The target was a glyoxalase from Flavobacteriaceae (possibly a single domain), and the binder was a nanobody, numbered sequentially.

Target: MTLRDTLLNKMRSSVETKFLKVKSLSFEQSFENLILRPIIKVQTPLLVEAYKKYVDAHKGVFYHLRPEKKSIYIENSIKKDQKFRNFLKGIIIGMFTLEEYELYKKNSSSLNKRMMNLVYKRLSDNLQLFEFREVENTKSKP

Starting nanobody: QVQLVESGGGLVQAGGSLRLSCAASGSTHFILLIGWYRQAPGKQRELVAAIILGGRIIYADSVKGRFTLSRDNAKNTVYLQMNSLKPEDTAVYYCNVILYRRYWGQGTQVTVSS

A model of the two together, with the target as the first chain:
């Protein structure tokens, strides 16, 4: 086990026991709950900042939408923009250990769908973090 | 094809200790999860302790501090050291592995008398 993989495992929060109940856990569901969710939680600050940059590159239309329309906009941007979706996948996959990547590669199509759905839900559940974007953009701060 | 062999169950007085083992054989590369679940009569099967790929260990709240899960990677065997046993720990204990599907052992009875 490399130093990189040791550190990546240490960065993740513990898995909640509700995700380990016996009921109906396929491999894909287990990978989602045990690997993807902890990684997406760690990566949330970066995902939010990356989405702000994406929105700014698209004329800031997102900021003027009602909350339910904001969620639809997020889903569409992830679903319809392959370049952006691949970038988001990279943010998550870059946190995999080598063993996790081996499991991922054998099931990548189904796991990518689960990954992108979780990213969508994480951004949609944090809409309040986007409400101050225009105020922060007018300040000299990064 | 994974086969699981459990051992170490039995009868013990409250406050005593037992050590369960589960040996996994067959194609065991890239095990996502290996650990122990238990089922008491009339109850649903529940998590006791599990090791996730990468070495993270999760314990049910009811066993934290009393049970210790460990793994011998060379033998693909996990051990559950159960200390300070209580009558409410009485159950059938099942070894569980998640690979490309979930696999269960046959179960081993643990009985803790008061």
């Amino acid at each position: 086990m490399t130093l990189r993989d040791t550190l990546l495992n240490k960065m993740r929060s513990s898995v909640e026991t509700k995700f380990l109940k016996v009921k109906s856990l396929s491999f894909e569901q287990s990978f989602e709950n045990l690997i993807l969710r902890p990684i997406i939680k760690v990566q949330t600050p970066l995902l939010v900042e990356a989405y702000k940059k994406y929105v700014d590159a698209h004329k800031g239309v997102f900021y003027h939408l009602r909350p339910e329309k904001k969620s639809i906009y997020i889903e569409n941007s992830i679903k319809k923009d392959q370049k952006f979706r691949n970038f988001l996948k990279g943010i998550i996959i870059g946190m995999f250990t080598l063993e996790e990547y081996e499991l991922y590669k054998k099931n990548s199509s189904s796991l990518n769908k689960r990954m992108m759905n979780l990213v969508y839900k994480r951004l949609s559940d944090n809409l309040q973090l986007f409400e101050f974007r225009e105020v922060e953009n007018t300040k000299s701060k990064p | 094809q994974v086969q699981l062999v459990e051992s170490g169950g039995g009868l013990v007085q409250a406050g005593g200790s037992l050590r369960l083992s589960c040996a996994a054989s067959g194609s065991t590369h890239f095990i996502l999860l290996i650990g122990w679940y238990r089922q008491a009569p009339g109850k649903q099967r529940e998590l006791v302790a599990a090791i996730i790929l990468g070495g993270r260990i999760i314990y049910a709240d009811s066993v934290k501090g009393r049970f210790t899960l460990s793994r011998d990677n060379a033998k693909n065997t996990v051990y559950l050291q159960m200390n300070s046993l209580k009558p409410e720990d009485t159950a059938v204990y099942y070894c569980n592995v998640i690979l490309y599907r979930r696999y269960w052992g046959q179960g081993t009875q643990v009985t803790v008398s008061s």

All structures and binding effects were predicted rather than measured, and may be mistaken.

The L32P/Y100P mutant, modelled with the target, seemed no different as a binder from the starting design, which remained the incumbent. In CDR1, L32 had nestled among target F27, S30, F31, L34, I35 and L103; proline reached only target L25 and S30. In CDR3, P100 exchanged tyrosine's hydrogen bond to target K106 for a backbone hydrogen bond with target L25. The pose shifted, and new contacts may have offset the losses.

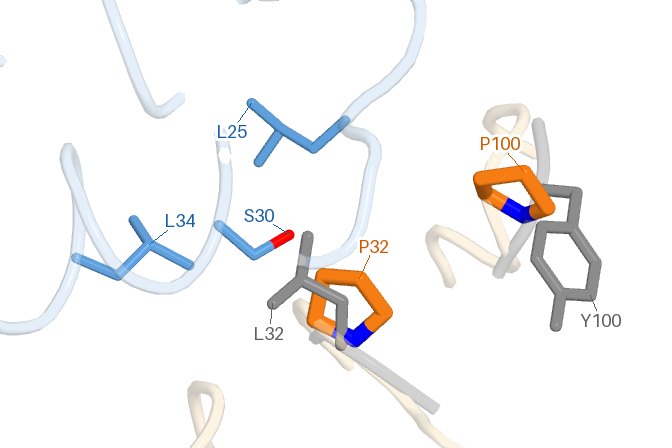
L32P and Y100P near target L25, S30 and L34, with the old binder laid onto the new pose (old side chains gray, new orange, target residues blue). In every panel, a dashed line is a polar contact in that particular model; the text follows the consensus of the predictions, so the two can differ.

L32R with R56F was predicted to disfavor binding strongly. No reliable pose emerged. Arginine would bring charge into the largely hydrophobic patch around binder L32, while phenylalanine in CDR2 could not reproduce arginine's hydrogen bond to the target L34 backbone. Either could have been responsible.

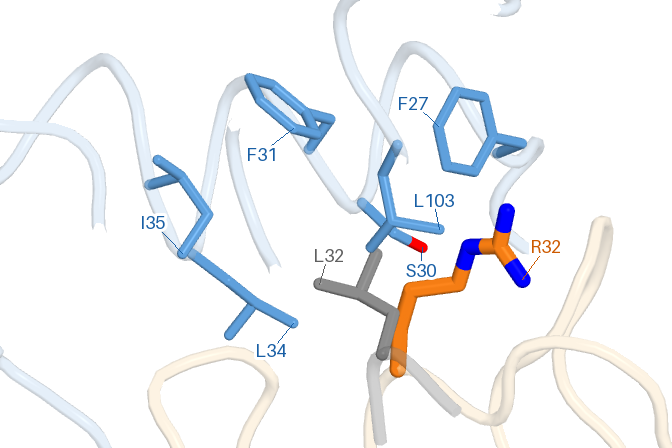
L32R beside target F27, F31, L34, I35 and L103.

F30H with R56K was predicted to make the binder tighter, and this mutant became the incumbent. In CDR1, histidine kept phenylalanine's contacts with target E102 and L103 and added a hydrogen bond to target E99. K56 only grazed target S13, giving up the bond to target L34 but also the close approach to positively charged target R12. Both a new polar partner and reduced repulsion could have helped.

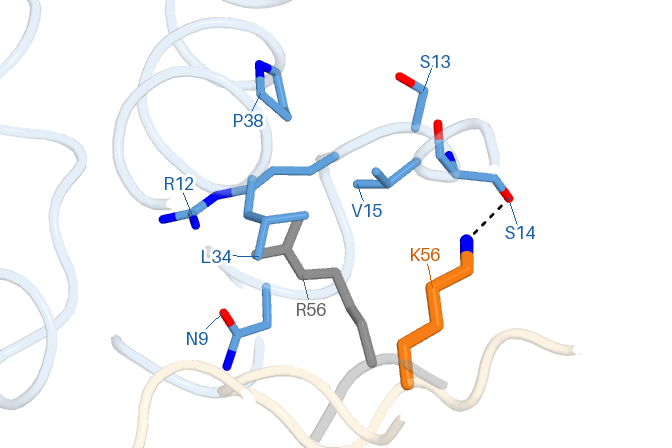
R56K near target R12, S13 and L34.

The modelled I52V/I98D mutant appeared to be a weaker binder than the incumbent. In CDR2, valine still met target L34. In CDR3, I98 had rested against target L25, F27 and S30, whereas aspartate offered only a hydrogen bond to that serine, probably a poor exchange for hydrophobic packing. Binder H30 also lost its bond to target E99.

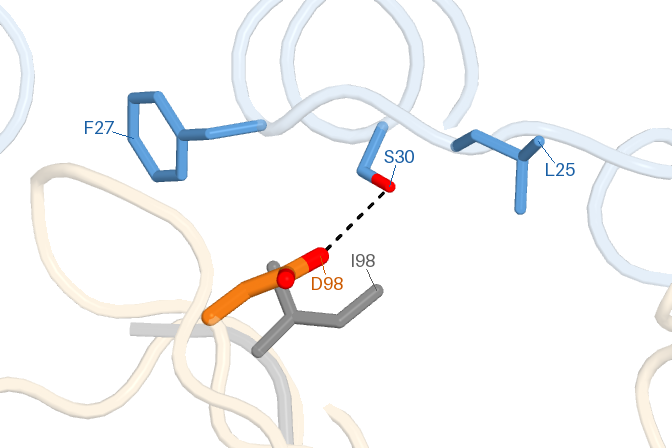
I98D beside target L25, F27 and S30.

G54P, in CDR2, strongly disfavored binding in the prediction. Glycine had just brushed target N9, and proline pressed against target N9 and T97. However, binder H30 lost its hydrogen bond, and binder L47 and I98 parted from target T17 and F27, respectively. The rigid ring may have distorted the loop or crowded the target.

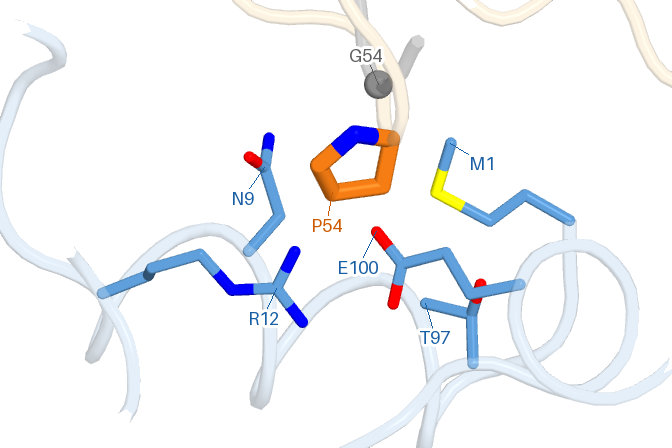
G54P near target N9 and T97.

G54S with I58Q was expected to give a looser binder than the incumbent. Serine, like glycine, scarcely reached target N9. In CDR2, I58 had lain against target V15 and L20, but glutamine met target F19 instead, and framework L47 lost target T17 and L20. A polar amide plausibly suited this hydrophobic stretch poorly, although the serine may also have contributed.

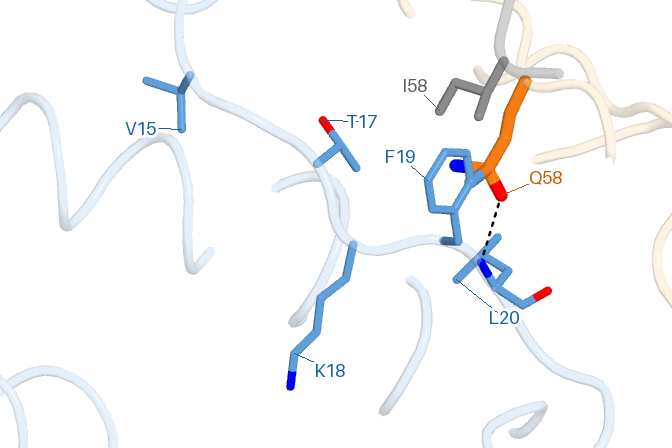
I58Q near target V15, F19 and L20.

The I52V/R102Q mutant, modelled in the complex, seemed a much weaker binder. V52 retained target L34. In CDR3, R102 had hydrogen-bonded to the target V22 backbone and leaned on target L25; glutamine only skimmed target S24 and L25. Binder I98 and Y100 lost contacts too, and the cost could not be assigned to either mutation.

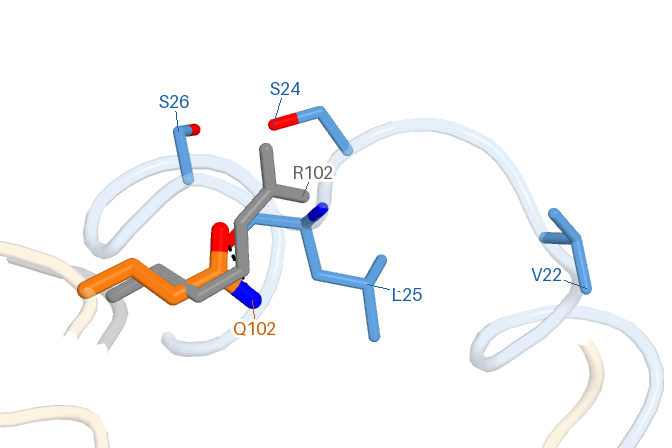
R102Q near target V22, S24 and L25.

K56A with Y100F was computed to disfavor binding. Alanine gave up lysine's marginal contact with target S13. Y100 had lain along target L103 and K106, whereas phenylalanine merely grazed target F27. Binder L32 also withdrew from target L34 and I35, so the drawback may have extended beyond the mutated sites.

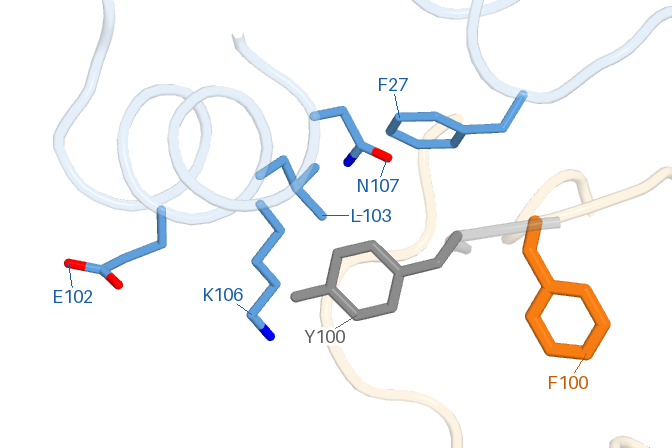
Y100F near target F27, L103 and K106.

I98V was predicted to loosen binding relative to the incumbent. Isoleucine had spanned target L25, F27 and S30, but valine, one carbon smaller, hardly reached even the serine. This single mutation suggested that the site needed reach as well as hydrophobicity.

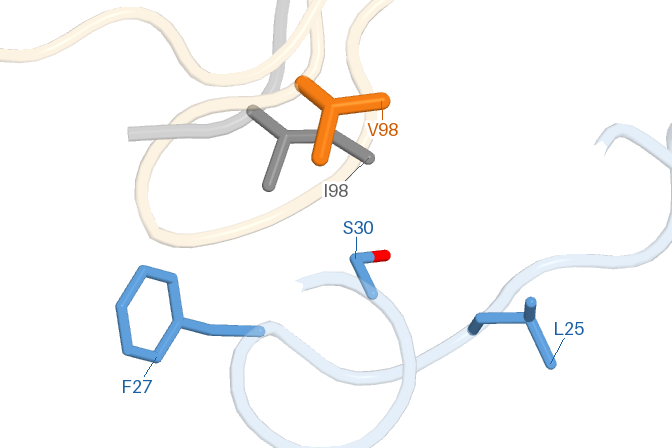
I98V beside target L25, F27 and S30.

In the model, H30N/K56D appeared to be a far weaker binder and yielded no dependable pose. Asparagine removed the ring that had contacted target E99, E102 and L103, and aspartate reversed the charge near target S13. Without a pose, neither effect could be traced.

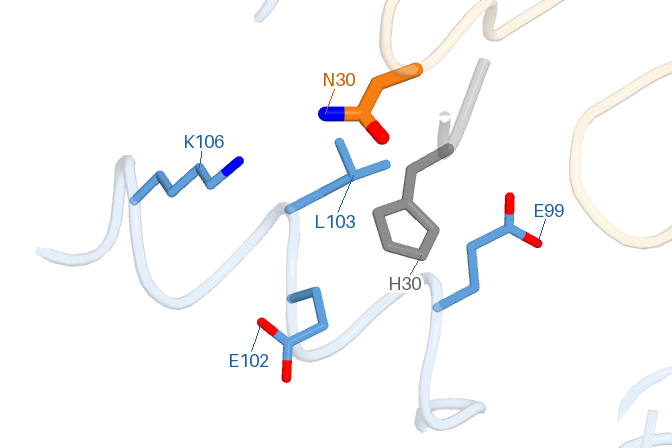
H30N near target E99, E102 and L103.

L53I with R102A was predicted to favor binding, and both mutations passed into the new incumbent. In CDR2, isoleucine kept leucine's contacts with target E99 and E100 and added target I35, perhaps because its branching fitted better. A102 only brushed target L25, and binder H30 lost its hydrogen bond. Arginine's bond to target V22 thus appeared dispensable, and its loss alone was unlikely to explain the earlier I52V/R102Q result.

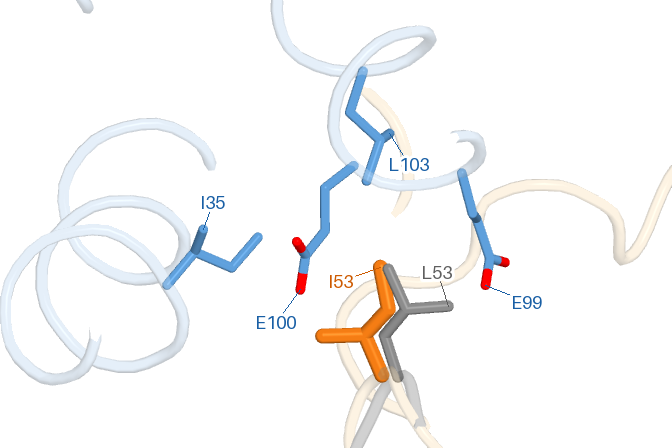
L53I beside target I35, E99 and E100.

I52E with L99I was expected to make the binder looser. In this incumbent, I52 bridged target V15 and L34; glutamate kept only the latter and placed a charge beside nonpolar side chains, a plausible penalty. In CDR3, I99 lost leucine's faint contact with target F27.

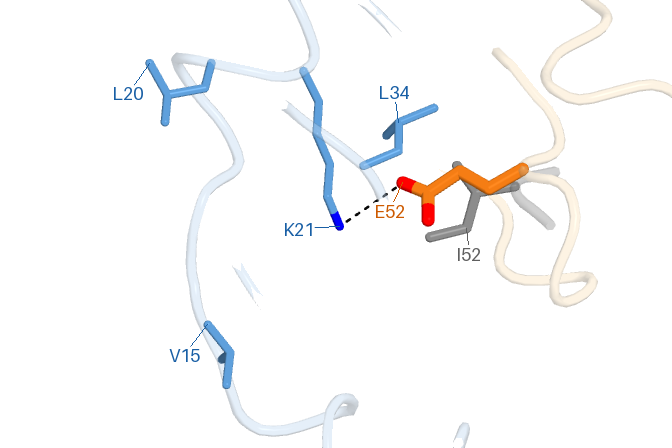
I52E near target V15 and L34.

The modelled I58L/Y59W mutant seemed about equal to the incumbent as a binder and was not carried forward. Leucine retained target L20 and added target V15, while tryptophan, like tyrosine, only skirted target T17. These CDR2 positions apparently tolerated exchanges that preserved their chemistry.

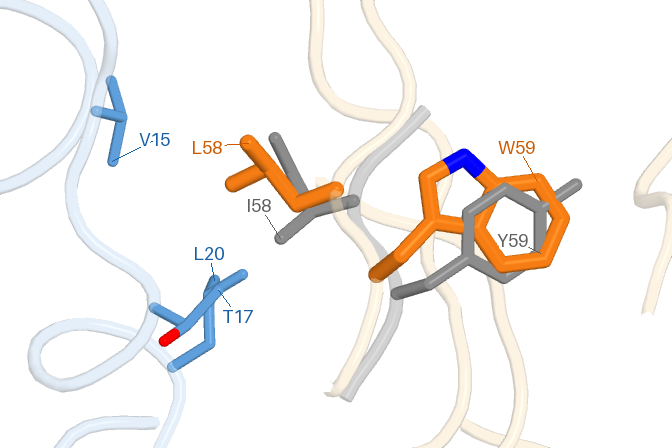
I58L and Y59W near target V15, T17 and L20.

L32T with I52V was computed to disfavor binding markedly. Threonine kept target F27 and hydrogen-bonded to target S30, but abandoned target F31, L34 and I35, while valine lost target V15. Framework Y37 also lost its bond to the target L20 backbone and its contacts with target V22 and L25. A new salt bridge from binder D61 to target K21 apparently did not compensate for the reduced packing.

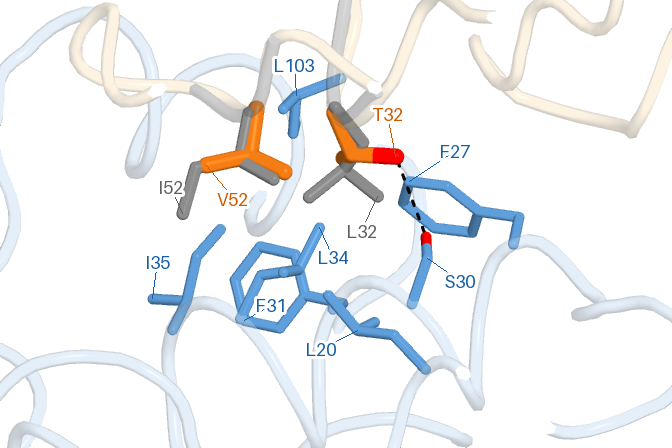
L32T and I52V near target F27, S30, F31, L34 and I35.

Y100N was predicted to tighten binding, and this mutant became the incumbent. Tyrosine had rested on target L103 and K106, whereas asparagine only grazed target F27, and binder L32 lost target S30 and I35. The contacts did not explain the gain.

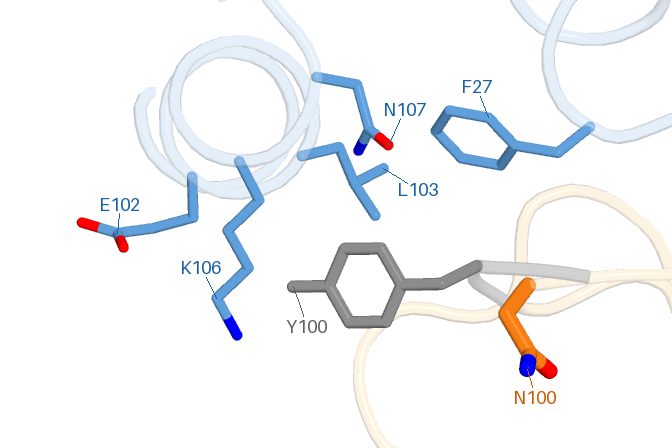
Y100N near target F27, L103 and K106.

The I31L/L32G mutant appeared, in the model, to be a much weaker binder, with no credible pose. In CDR1, I31 had only brushed target E99, but L32 had engaged target F27 and L103. Removing that side chain and making the loop more flexible was the likelier cause, though it was not tested alone.

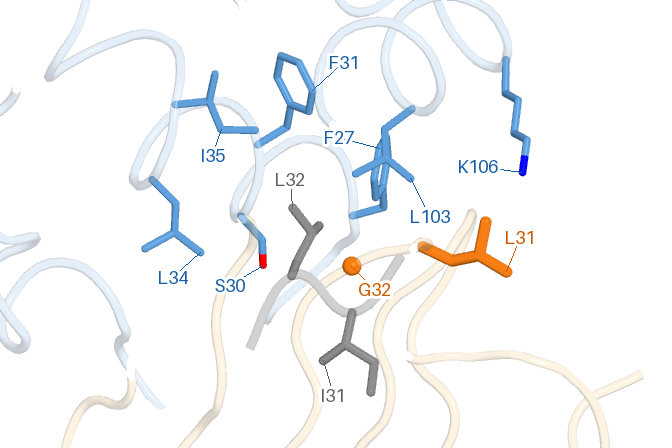
L32G and I31L near target F27 and L103.

I31H with I53R strongly disfavored binding in the prediction. Histidine lost the faint contact with target E99. Where I53 had met target I35 and E99, arginine kept the former, formed a salt bridge with target E100 and hydrogen-bonded to target N9, but also approached positively charged target R12. The pose shifted and binder Y37 lost its hold on target L20, V22 and L25, which may have outweighed the polar gains.

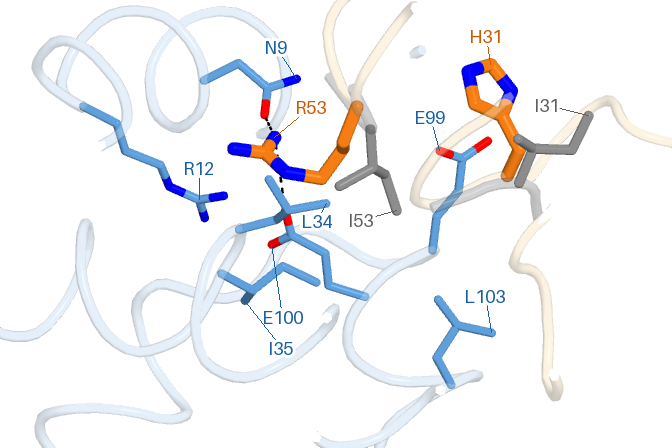
I53R and I31H near target N9, R12, I35, E99 and E100.

The best design carried F30H, L53I, R56K, Y100N and R102A. It was predicted to bind far better than the starting nanobody, with a confidently modelled interface.

Final nanobody: QVQLVESGGGLVQAGGSLRLSCAASGSTHHILLIGWYRQAPGKQRELVAAIIIGGKIIYADSVKGRFTLSRDNAKNTVYLQMNSLKPEDTAVYYCNVILNRAYWGQGTQVTVSS

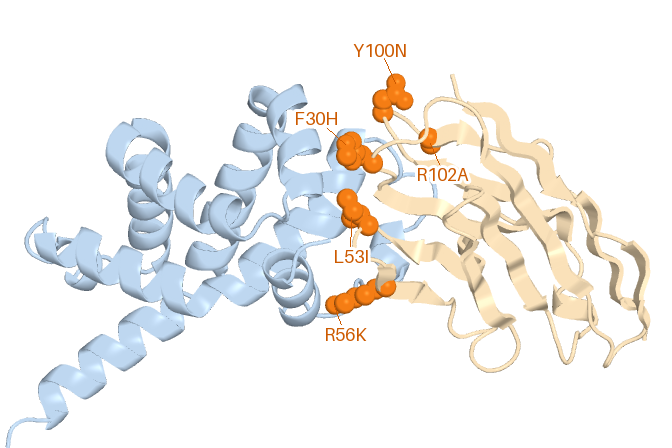
The final complex, with the target pale blue, the binder pale orange and side chains that differ from the start as orange spheres.

Overall, the predictions favored a mainly hydrophobic interface with a few hydrogen bonds. Aliphatic side chains carried much of it: binder L32 against target F27 and L103, I98 against target L25 and S30, I52 against target V15 and L34, I53 against target I35 and E99, and isoleucine or leucine at binder position 58 against target V15 and L20. Framework Y37, R45, L47 and W104, never mutated, together covered target T17, L20, V22 and L25. In the final model, hydrogen bonds joined binder Y37 to the target L20 backbone, H30 to target E99, and K56 to the backbone of target N9 and R12. Binder positions 100 and 102 did not need large side chains, with asparagine preferred to tyrosine at 100.

The predictions argued against proline at binder position 54 and valine at 98, each tested alone. Paired mutations suggested, less firmly, avoiding charged or polar residues at binder positions 32, 52, 53, 58 and 98, glycine at 32 and valine at 52, even where a new hydrogen bond or salt bridge was on offer.